Interviewer: A loop valine, with binder residues gathered around it, marks this site on a DUF5348 domain-containing protein from Sphingobacteriaceae.

The target sequence is: MGLPLRITFDDKDYVYQIVNSKLVGPNTTELELLLNGEKVEIVKDARMVWTLKDGGIVLDPNLVQALGRSVSLRLRM

The starting nanobody is: QLQLVESGGGLVQAGGSMRLSCAASRNIKLLDDGWHRQAPGKQRELVAKIEFGSTNYADSVKGRFTISRDNTKNTVYLQMNSLKVEDTAVYYCAAGFFGGSWTYWGQGTQVTVSS

Folding the sequences together gives this model.
């Protein structure tokens, strides 16, 4: 379980944690997150766009992009 | 996709109480939620909303109506007390991504307040 990270989107503050069972790295295309305590799974598609995996919670697609970008920056470092 | 279904409407005497329910087909915990109403010949108006944990109400219903959400049931409620004939309207549940930006709507439920 990764450390809690903060992201601000549309003037709202969210806290997320990476909770993937396997080690995540720069080539990871599926992320399991806790976002404000809610399980969220996002995937990077062939066009390098992050989308919600099937079912579950409803999120703003633009927030999903922001989450994917935030994680990508962390993994490249 | 997300579906919202209202229930609990009907006929009620002035001064009475009624609770409306809005069942969501998916988890809406991280969305904004709202109740709107439209009386005959009038424009649809926001009645109550939950925005990132904060509640807001139209002046005409403050102190009488309460919006709440049960996240375990993906259901939003509107408790309406001290009902007035002026509260007669079709009530719509809505959910959205930004305050005032309502992407998802239910079909509506009729509330009729008789004197």
């Amino acid at each position: 379980m990764g450390l809690p990270l903060r992201i601000t989107f549309d003037d709202k503050d969210y806290v997320y944690q990476i909770v993937n069972s396997k080690l995540v790295g720069p080539n990871t295309t599926e992320l399991e997150l806790l976002l404000n305590g809610e399980k969220v799974e996002i995937v990077k598609d062939a066009r390098m766009v992050w989308t919600l995996k099937d079912g579950g919670i409803v999120l703003d697609p633009n927030l999903v992009q922001a989450l994917g970008r935030s994680v990508s920056l962390r993994l490249r470092m | 996709q997300l579906q919202l279904v209202e229930s609990g409407g009907g006929l009620v005497q002035a001064g009475g109480s009624m609770r409306l329910s809005c069942a969501a087909s998916r988890n809406i915990k991280l969305l904004d939620d709202g109740w709107h109403r439209q009386a005959p010949g009038k424009q649809r108006e926001l009645v109550a909303k939950i925005e990132f944990g904060s509640t807001n109400y139209a002046d005409s219903v403050k102190g009488r109506f309460t919006i709440s959400r049960d996240n375990t049931k993906n259901t939003v409620y509107l408790q309406m007390n001290s009902l007035k004939v002026e509260d007669t309207a079709v009530y719509y549940c809505a959910a959205g991504f930004f305050g005032g930006s309502w992407t998802y709507w239910g079909q509506g439920t009729q509330v009729t307040v008789s004197s």

How are its variants judged?

Designer: Structures and outcomes alike are computed, not measured, with each change's effect inferred from how a model rates the predicted interface. Every variant is built on and compared with the template, the best design so far.

Interviewer: What does Lys29Glu/Asp32Arg/Phe52Leu do to the nanobody?

Designer: It ranks worse, and its placement is uncertain. In the template, CDR1 residues Lys29 and Asp32 form salt bridges with the target's Glu38 and Lys12 respectively, while Phe52 in CDR2 rests against target Lys12 and Tyr14. Both charge reversals could cause repulsion, though losing the ring may also matter.

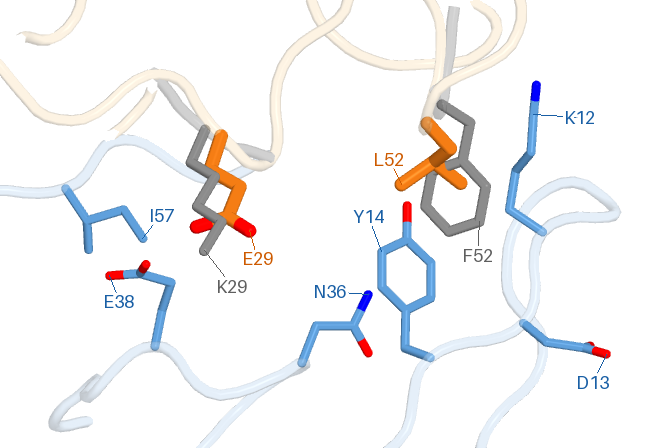
Phe52Leu and Lys29Glu, with old side chains gray, new ones orange, and target residues including Lys12, Tyr14 and Glu38 blue. Each close-up shows one of several predicted models, with close polar atoms joined by dashes; the text follows the consensus of the predictions, so the two can differ.

Interviewer: And Phe52Trp/Phe97Pro/Phe98Tyr?

Designer: That is expected to be a much weaker binder. In the template's CDR3, Phe97 covers the target's Leu59, Asp60 and Pro61, and Phe98 meets target Asp10. Proline removes a broad nonpolar surface and the other changes add bulk, but no reliable complex shows which matters.

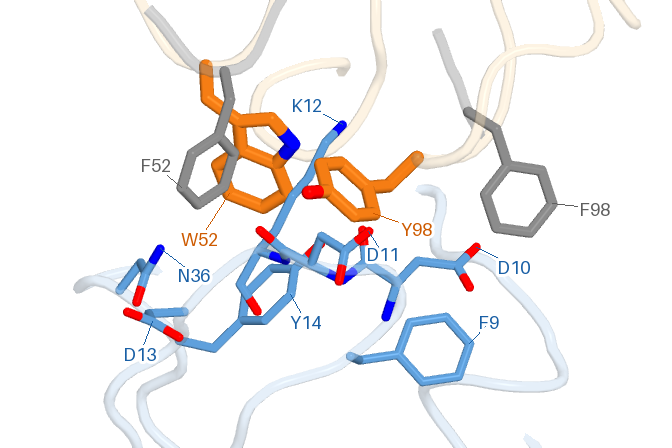
Phe52Trp and Phe98Tyr overlaid on the template's pose, near target Asp10, Lys12 and Tyr14.

Interviewer: How does Leu30Ile/Asp32Tyr/Phe52Tyr fare?

Designer: It comes out far behind in the prediction, without a settled position. CDR1's Leu30 normally nestles against the target's Leu35, Ile57 and Leu59. Isoleucine may fit that hydrophobic patch poorly, and tyrosine at 32 cannot keep the salt bridge.

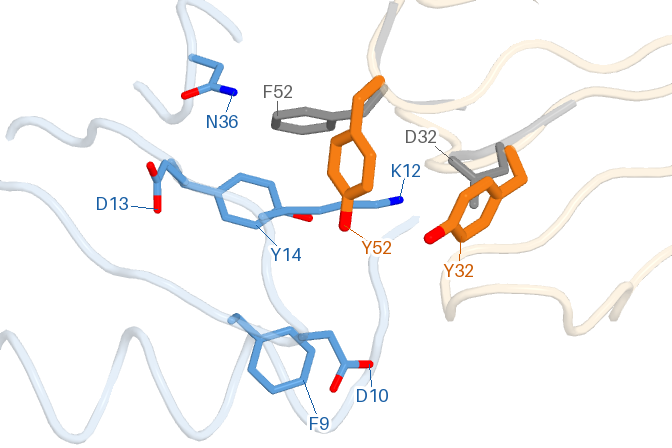
Phe52Tyr and Asp32Tyr overlaid on the template's pose, near target Lys12 and Tyr14.

Interviewer: What about Leu30Val alone?

Designer: It is predicted to be highly damaging, enough by itself to leave the docking uncertain. Valine is still hydrophobic, but shorter and branched nearer the backbone, so the patch seems to need leucine's reach and shape.

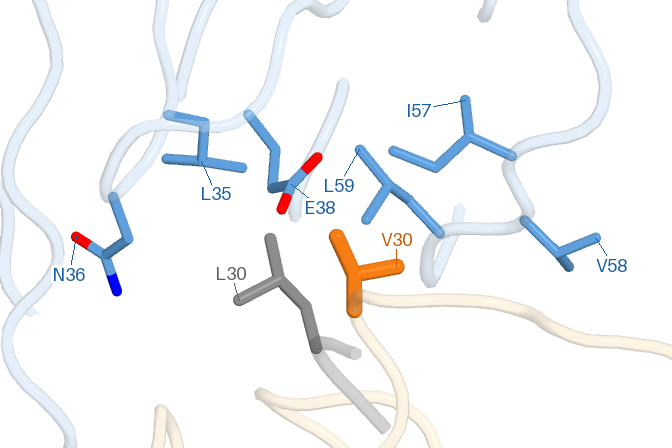
Leu30Val beside target Leu35, Ile57 and Leu59.

Interviewer: And Arg26Gln, also in CDR1?

Designer: The change is predicted to be neutral, and the template stays. Glutamine still leans on target Val58 but loses arginine's hydrogen bond to the backbone of target Gly56. The binder's Asn27 gains a backbone hydrogen bond to that glycine, which may compensate.

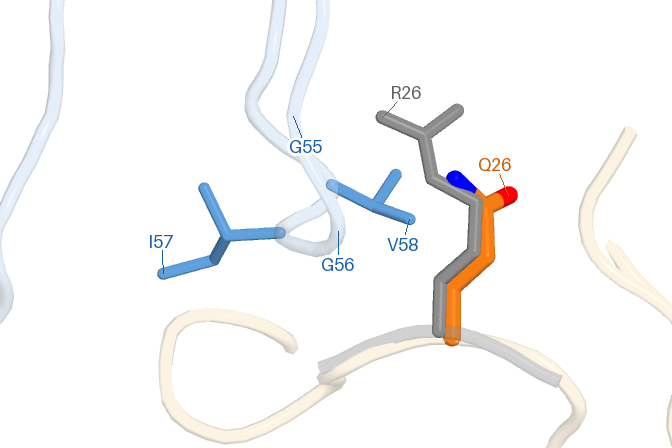
Arg26Gln beside target Gly56 and Val58.

Interviewer: What happens with Glu51Phe/Phe52Leu/Phe98Ser?

Designer: It ranks far better and becomes the template, carrying all three changes forward. Glu51 only grazes target Lys12, whereas Phe51 lies against both Lys12 and Tyr14, taking over from position 52, where leucine now just brushes target Asn36. Ser98 keeps contact with target Asp10, adds Phe9 and hydrogen-bonds to Tyr14. Elsewhere, Leu30 reaches target Glu38, and the bond to target Gly56 passes from Arg26 to Asn27. A phenyl ring plausibly suits the lysine's hydrocarbon stem and the neighboring tyrosine, but this variant cannot apportion the credit.

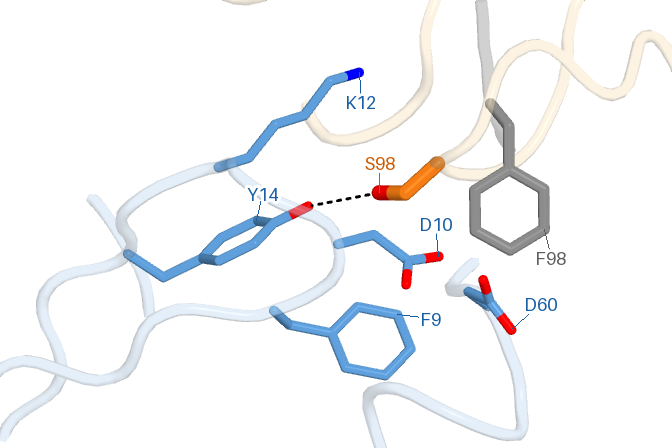
Phe98Ser beside target Phe9, Asp10 and Tyr14.

Interviewer: What does Phe51Pro do on that template?

Designer: It is expected to give a weaker binder. Proline hardly reaches target Lys12 and loses Tyr14. Leu52 picks up that tyrosine, and Ser98 switches its hydrogen bond to target Asp10, but these adjustments apparently cannot replace the aromatic ring.

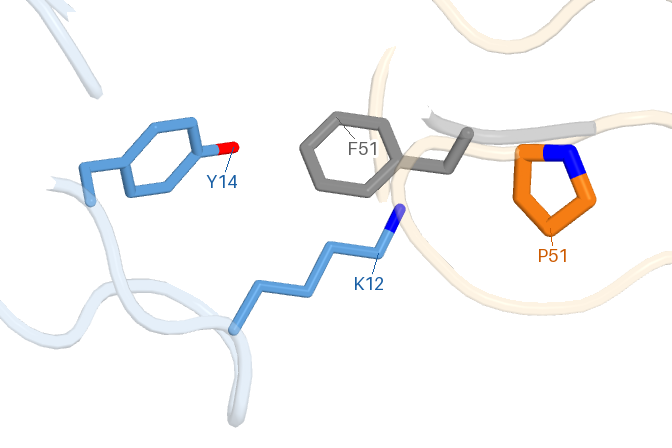
Phe51Pro beside target Lys12 and Tyr14.

Interviewer: And Leu31Met/Phe51Val/Gly99Tyr?

Designer: This ranks far worse. Met31 keeps leucine's contact with target Val58, but Val51 only skims target Lys12. Tyr99, replacing a glycine that brushes target Asp10, settles against that lysine, as does Leu52. Phe97 gains a backbone hydrogen bond there too and trades target Pro61 for Val58, while Ser98 loses target Asp10 and Tyr14. The new contacts seem a poor exchange for the old.

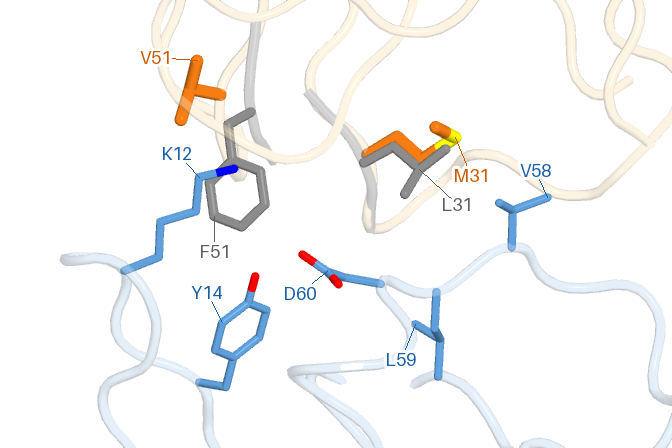
Leu31Met and Phe51Val with target Lys12, Tyr14 and Val58.

Interviewer: How about Asn27Met/Leu30Arg/Phe51Arg?

Designer: The combination is predicted to be strongly deleterious, with no dependable binding geometry. The template's Asn27 hydrogen-bonds to target Glu38, rests on Ile57 and pairs its backbone with Gly56 and Val58. Methionine lacks the amide for that side-chain bond, and the arginines bring charge to a hydrophobic patch and to the positive target Lys12. Any of these could contribute.

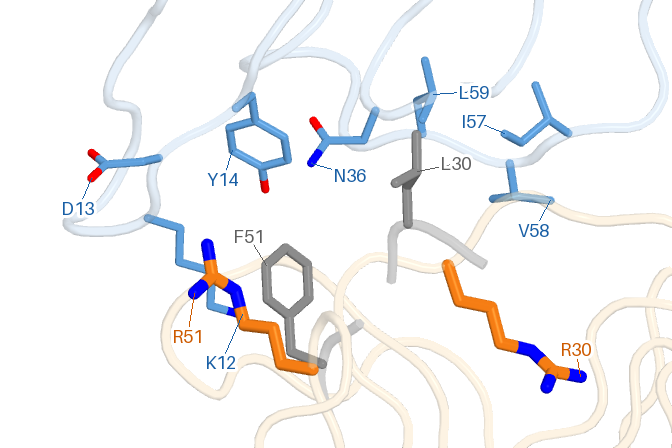
Leu30Arg and Phe51Arg overlaid on the template's pose, near target Lys12, Tyr14, Ile57 and Leu59.

Interviewer: What of Leu30Pro/Leu31Pro/Phe97Gly?

Designer: It falls far behind in the prediction and cannot be placed reliably. All three original side chains lie along the target loop from Ile57 to Pro61. Their replacements offer less nonpolar surface, and consecutive prolines may also distort CDR1.

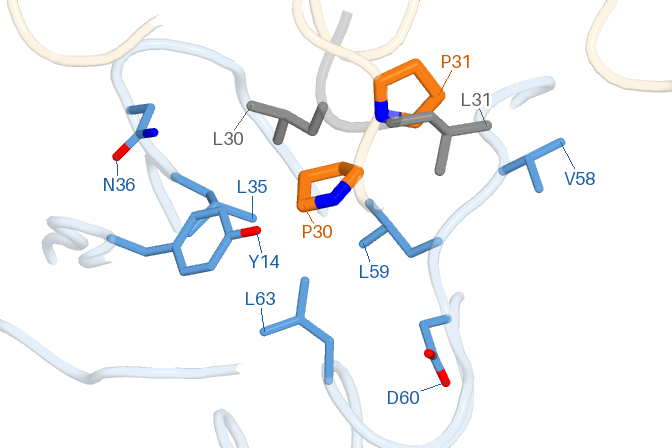
Leu30Pro and Leu31Pro with target Leu35, Val58 and Leu59.

Interviewer: And Asn27Tyr/Leu30Pro/Gly99Glu?

Designer: A much weaker binder is expected, its orientation unresolved. Asn27's amide and Leu30's hydrophobic reach both go, and glutamate at 99 could be repelled by target Asp10. Their separate costs are unknown.

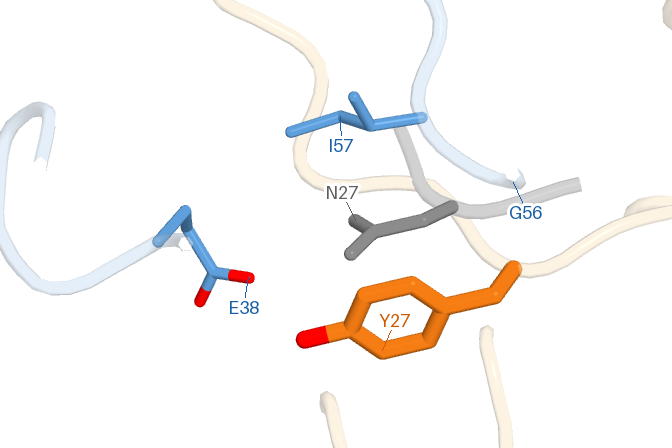
Asn27Tyr overlaid on the template's pose, near target Glu38, Gly56 and Ile57.

Interviewer: Where does Leu31Pro/Phe97Gly/Ser101Asp land?

Designer: It ranks far worse, with no convincing complex even though Leu30 remains. Ser101 has no steady target contact, so the likelier causes are the changes at Leu31 and Phe97, which together cover target Val58 through Pro61.

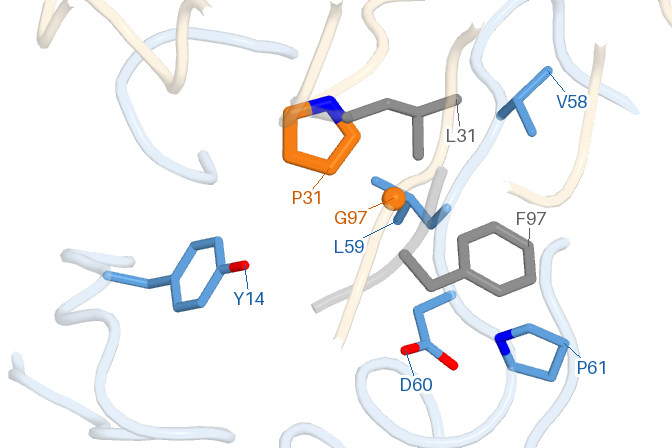
Leu31Pro and Phe97Gly overlaid on the template's pose, near target Val58, Leu59 and Pro61.

Interviewer: What about Lys29Leu/Leu31His/Tyr104Arg?

Designer: That is predicted to be very damaging, and the docking is unclear. Leucine cannot form Lys29's salt bridge with target Glu38. Leu31 and CDR3's Tyr104 both touch target Val58, and more polar replacements probably suit its methyl groups less well.

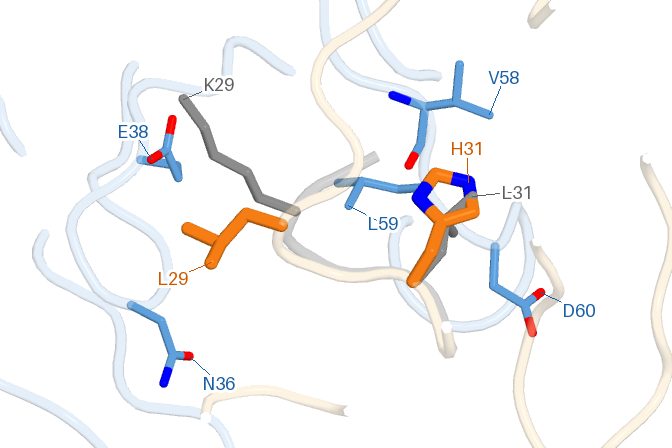
Leu31His and Lys29Leu with target Glu38 and Val58.

Interviewer: And Asn27Thr/Leu30Tyr/Phe51Tyr?

Designer: It comes out far behind, lacking a trustworthy predicted arrangement. Threonine may not reach target Glu38 as asparagine does, and tyrosine may be too bulky for Leu30's patch. The added hydroxyl at 51 cannot be judged in this company.

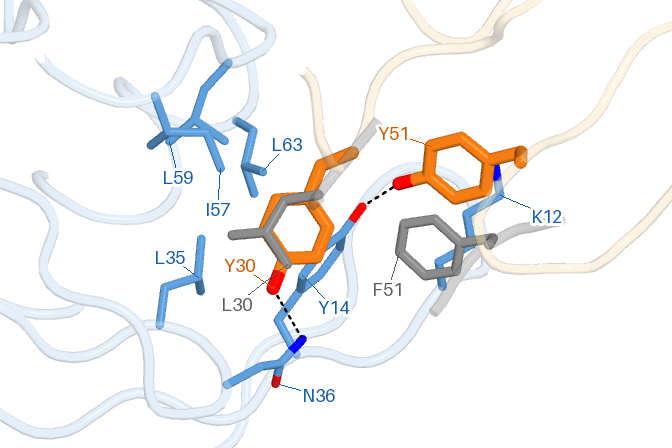
Leu30Tyr and Phe51Tyr with target Lys12, Tyr14, Leu35 and Leu59.

Interviewer: How does Phe51Ile do alone?

Designer: It ranks worse. Isoleucine holds neither target Lys12 nor Tyr14, and Ser98 loses its hydrogen bond to that tyrosine, although Leu52 and Phe97 gain contacts with the lysine. Together with proline, this suggests that position 51 needs a long, flat side chain as well as a nonpolar one.

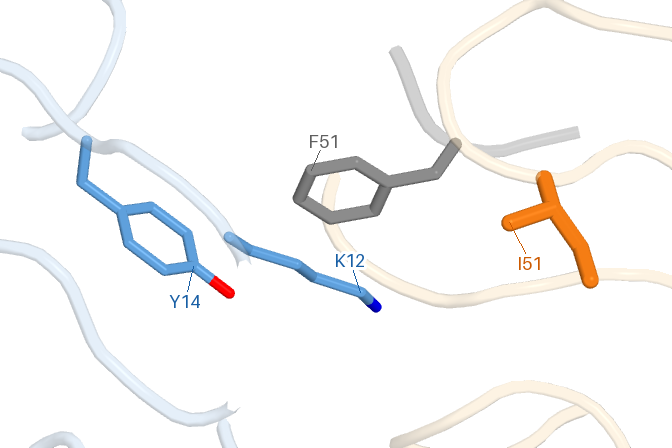
Phe51Ile beside target Lys12 and Tyr14.

Interviewer: And Tyr104Trp?

Designer: It is predicted to be tolerated, ranking about level, and is not carried forward. Either ring sits against target Val58, so the larger one apparently adds nothing useful.

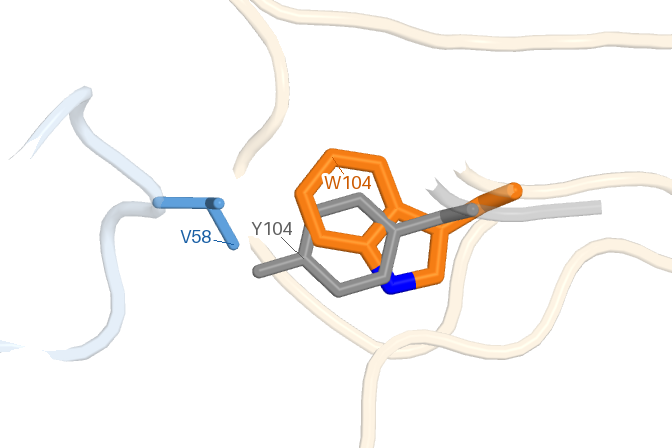
Tyr104Trp beside target Val58.

Interviewer: What does Leu30Phe/Leu31Ile/Phe97Ser do?

Designer: It is expected to bind much more weakly, and no clear placement emerges. Positions 30 and 31 stay hydrophobic but change shape, while serine is probably too small to span target Leu59 to Pro61 as Phe97 does. Poor fit, lost surface or both could be responsible.

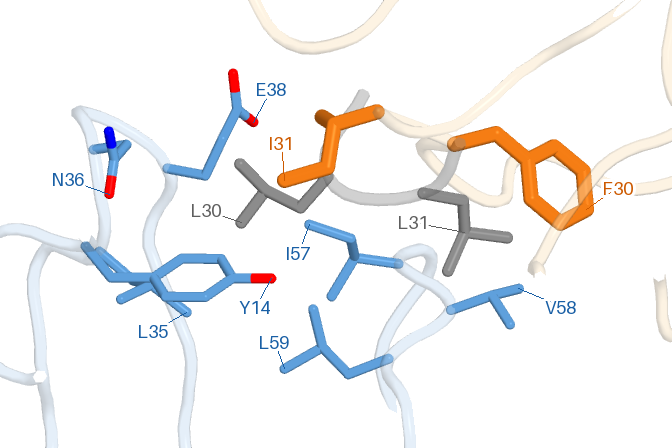
Leu30Phe and Leu31Ile overlaid on the template's pose, near target Leu35, Ile57, Val58 and Leu59.

Interviewer: And Asp33Val, in CDR1?

Designer: It is predicted to be beneficial and joins the template. Neither aspartate nor valine steadily touches the target, so the contacts do not explain the gain. Valine might support the nanobody's own structure, but that is conjecture.

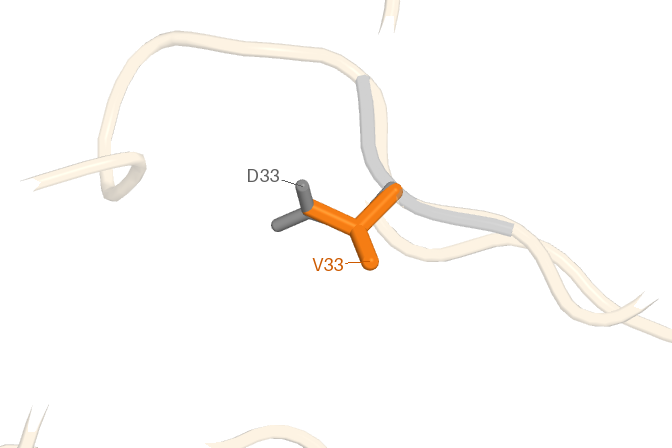
Asp33Val, with no target residue close enough to be drawn.

Interviewer: Which design ranks best overall?

Designer: The one carrying Asp33Val/Glu51Phe/Phe52Leu/Phe98Ser. It ranks far better than the start, with moderate confidence in its predicted interface. In this complex, framework Leu2 also meets target Val58, Leu52 rests on target Asn36, and Ser98 retains only its contact with target Asp10.

Its sequence is: QLQLVESGGGLVQAGGSMRLSCAASRNIKLLDVGWHRQAPGKQRELVAKIFLGSTNYADSVKGRFTISRDNTKNTVYLQMNSLKVEDTAVYYCAAGFSGGSWTYWGQGTQVTVSS

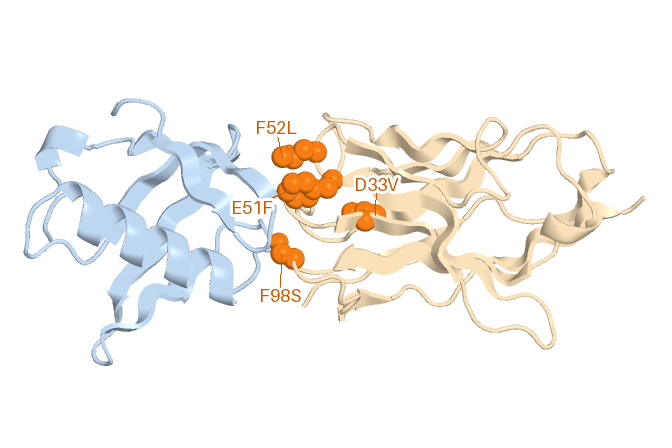
The whole final complex, with the target pale blue, the binder pale orange and side chains that differ from the start as orange spheres.

Interviewer: So what does this target want from a binder?

Designer: The predictions most clearly favor two shaped hydrophobic contacts: leucine at 30 against the target's Leu35, Ile57 and Leu59, and phenylalanine at 51 against its Lys12 and Tyr14. Single changes support both, as well as valine over aspartate at 33.

They also favor keeping Leu31 and Phe97 along the target loop, Asn27 for backbone pairing and its bond to target Glu38, and Lys29 and Asp32 opposite complementary charges. That evidence comes only from combined changes, as does the case for Leu52 and Ser98. There is some freedom around target Val58, where binder position 26 accepts arginine or glutamine and 104 accepts tyrosine or tryptophan.

The predictions argue against shortening Leu30 or replacing Phe51 with a smaller aliphatic residue. Less directly, they disfavor reversing the paired charges, putting proline in the contacting loops, and stripping the ring from position 97.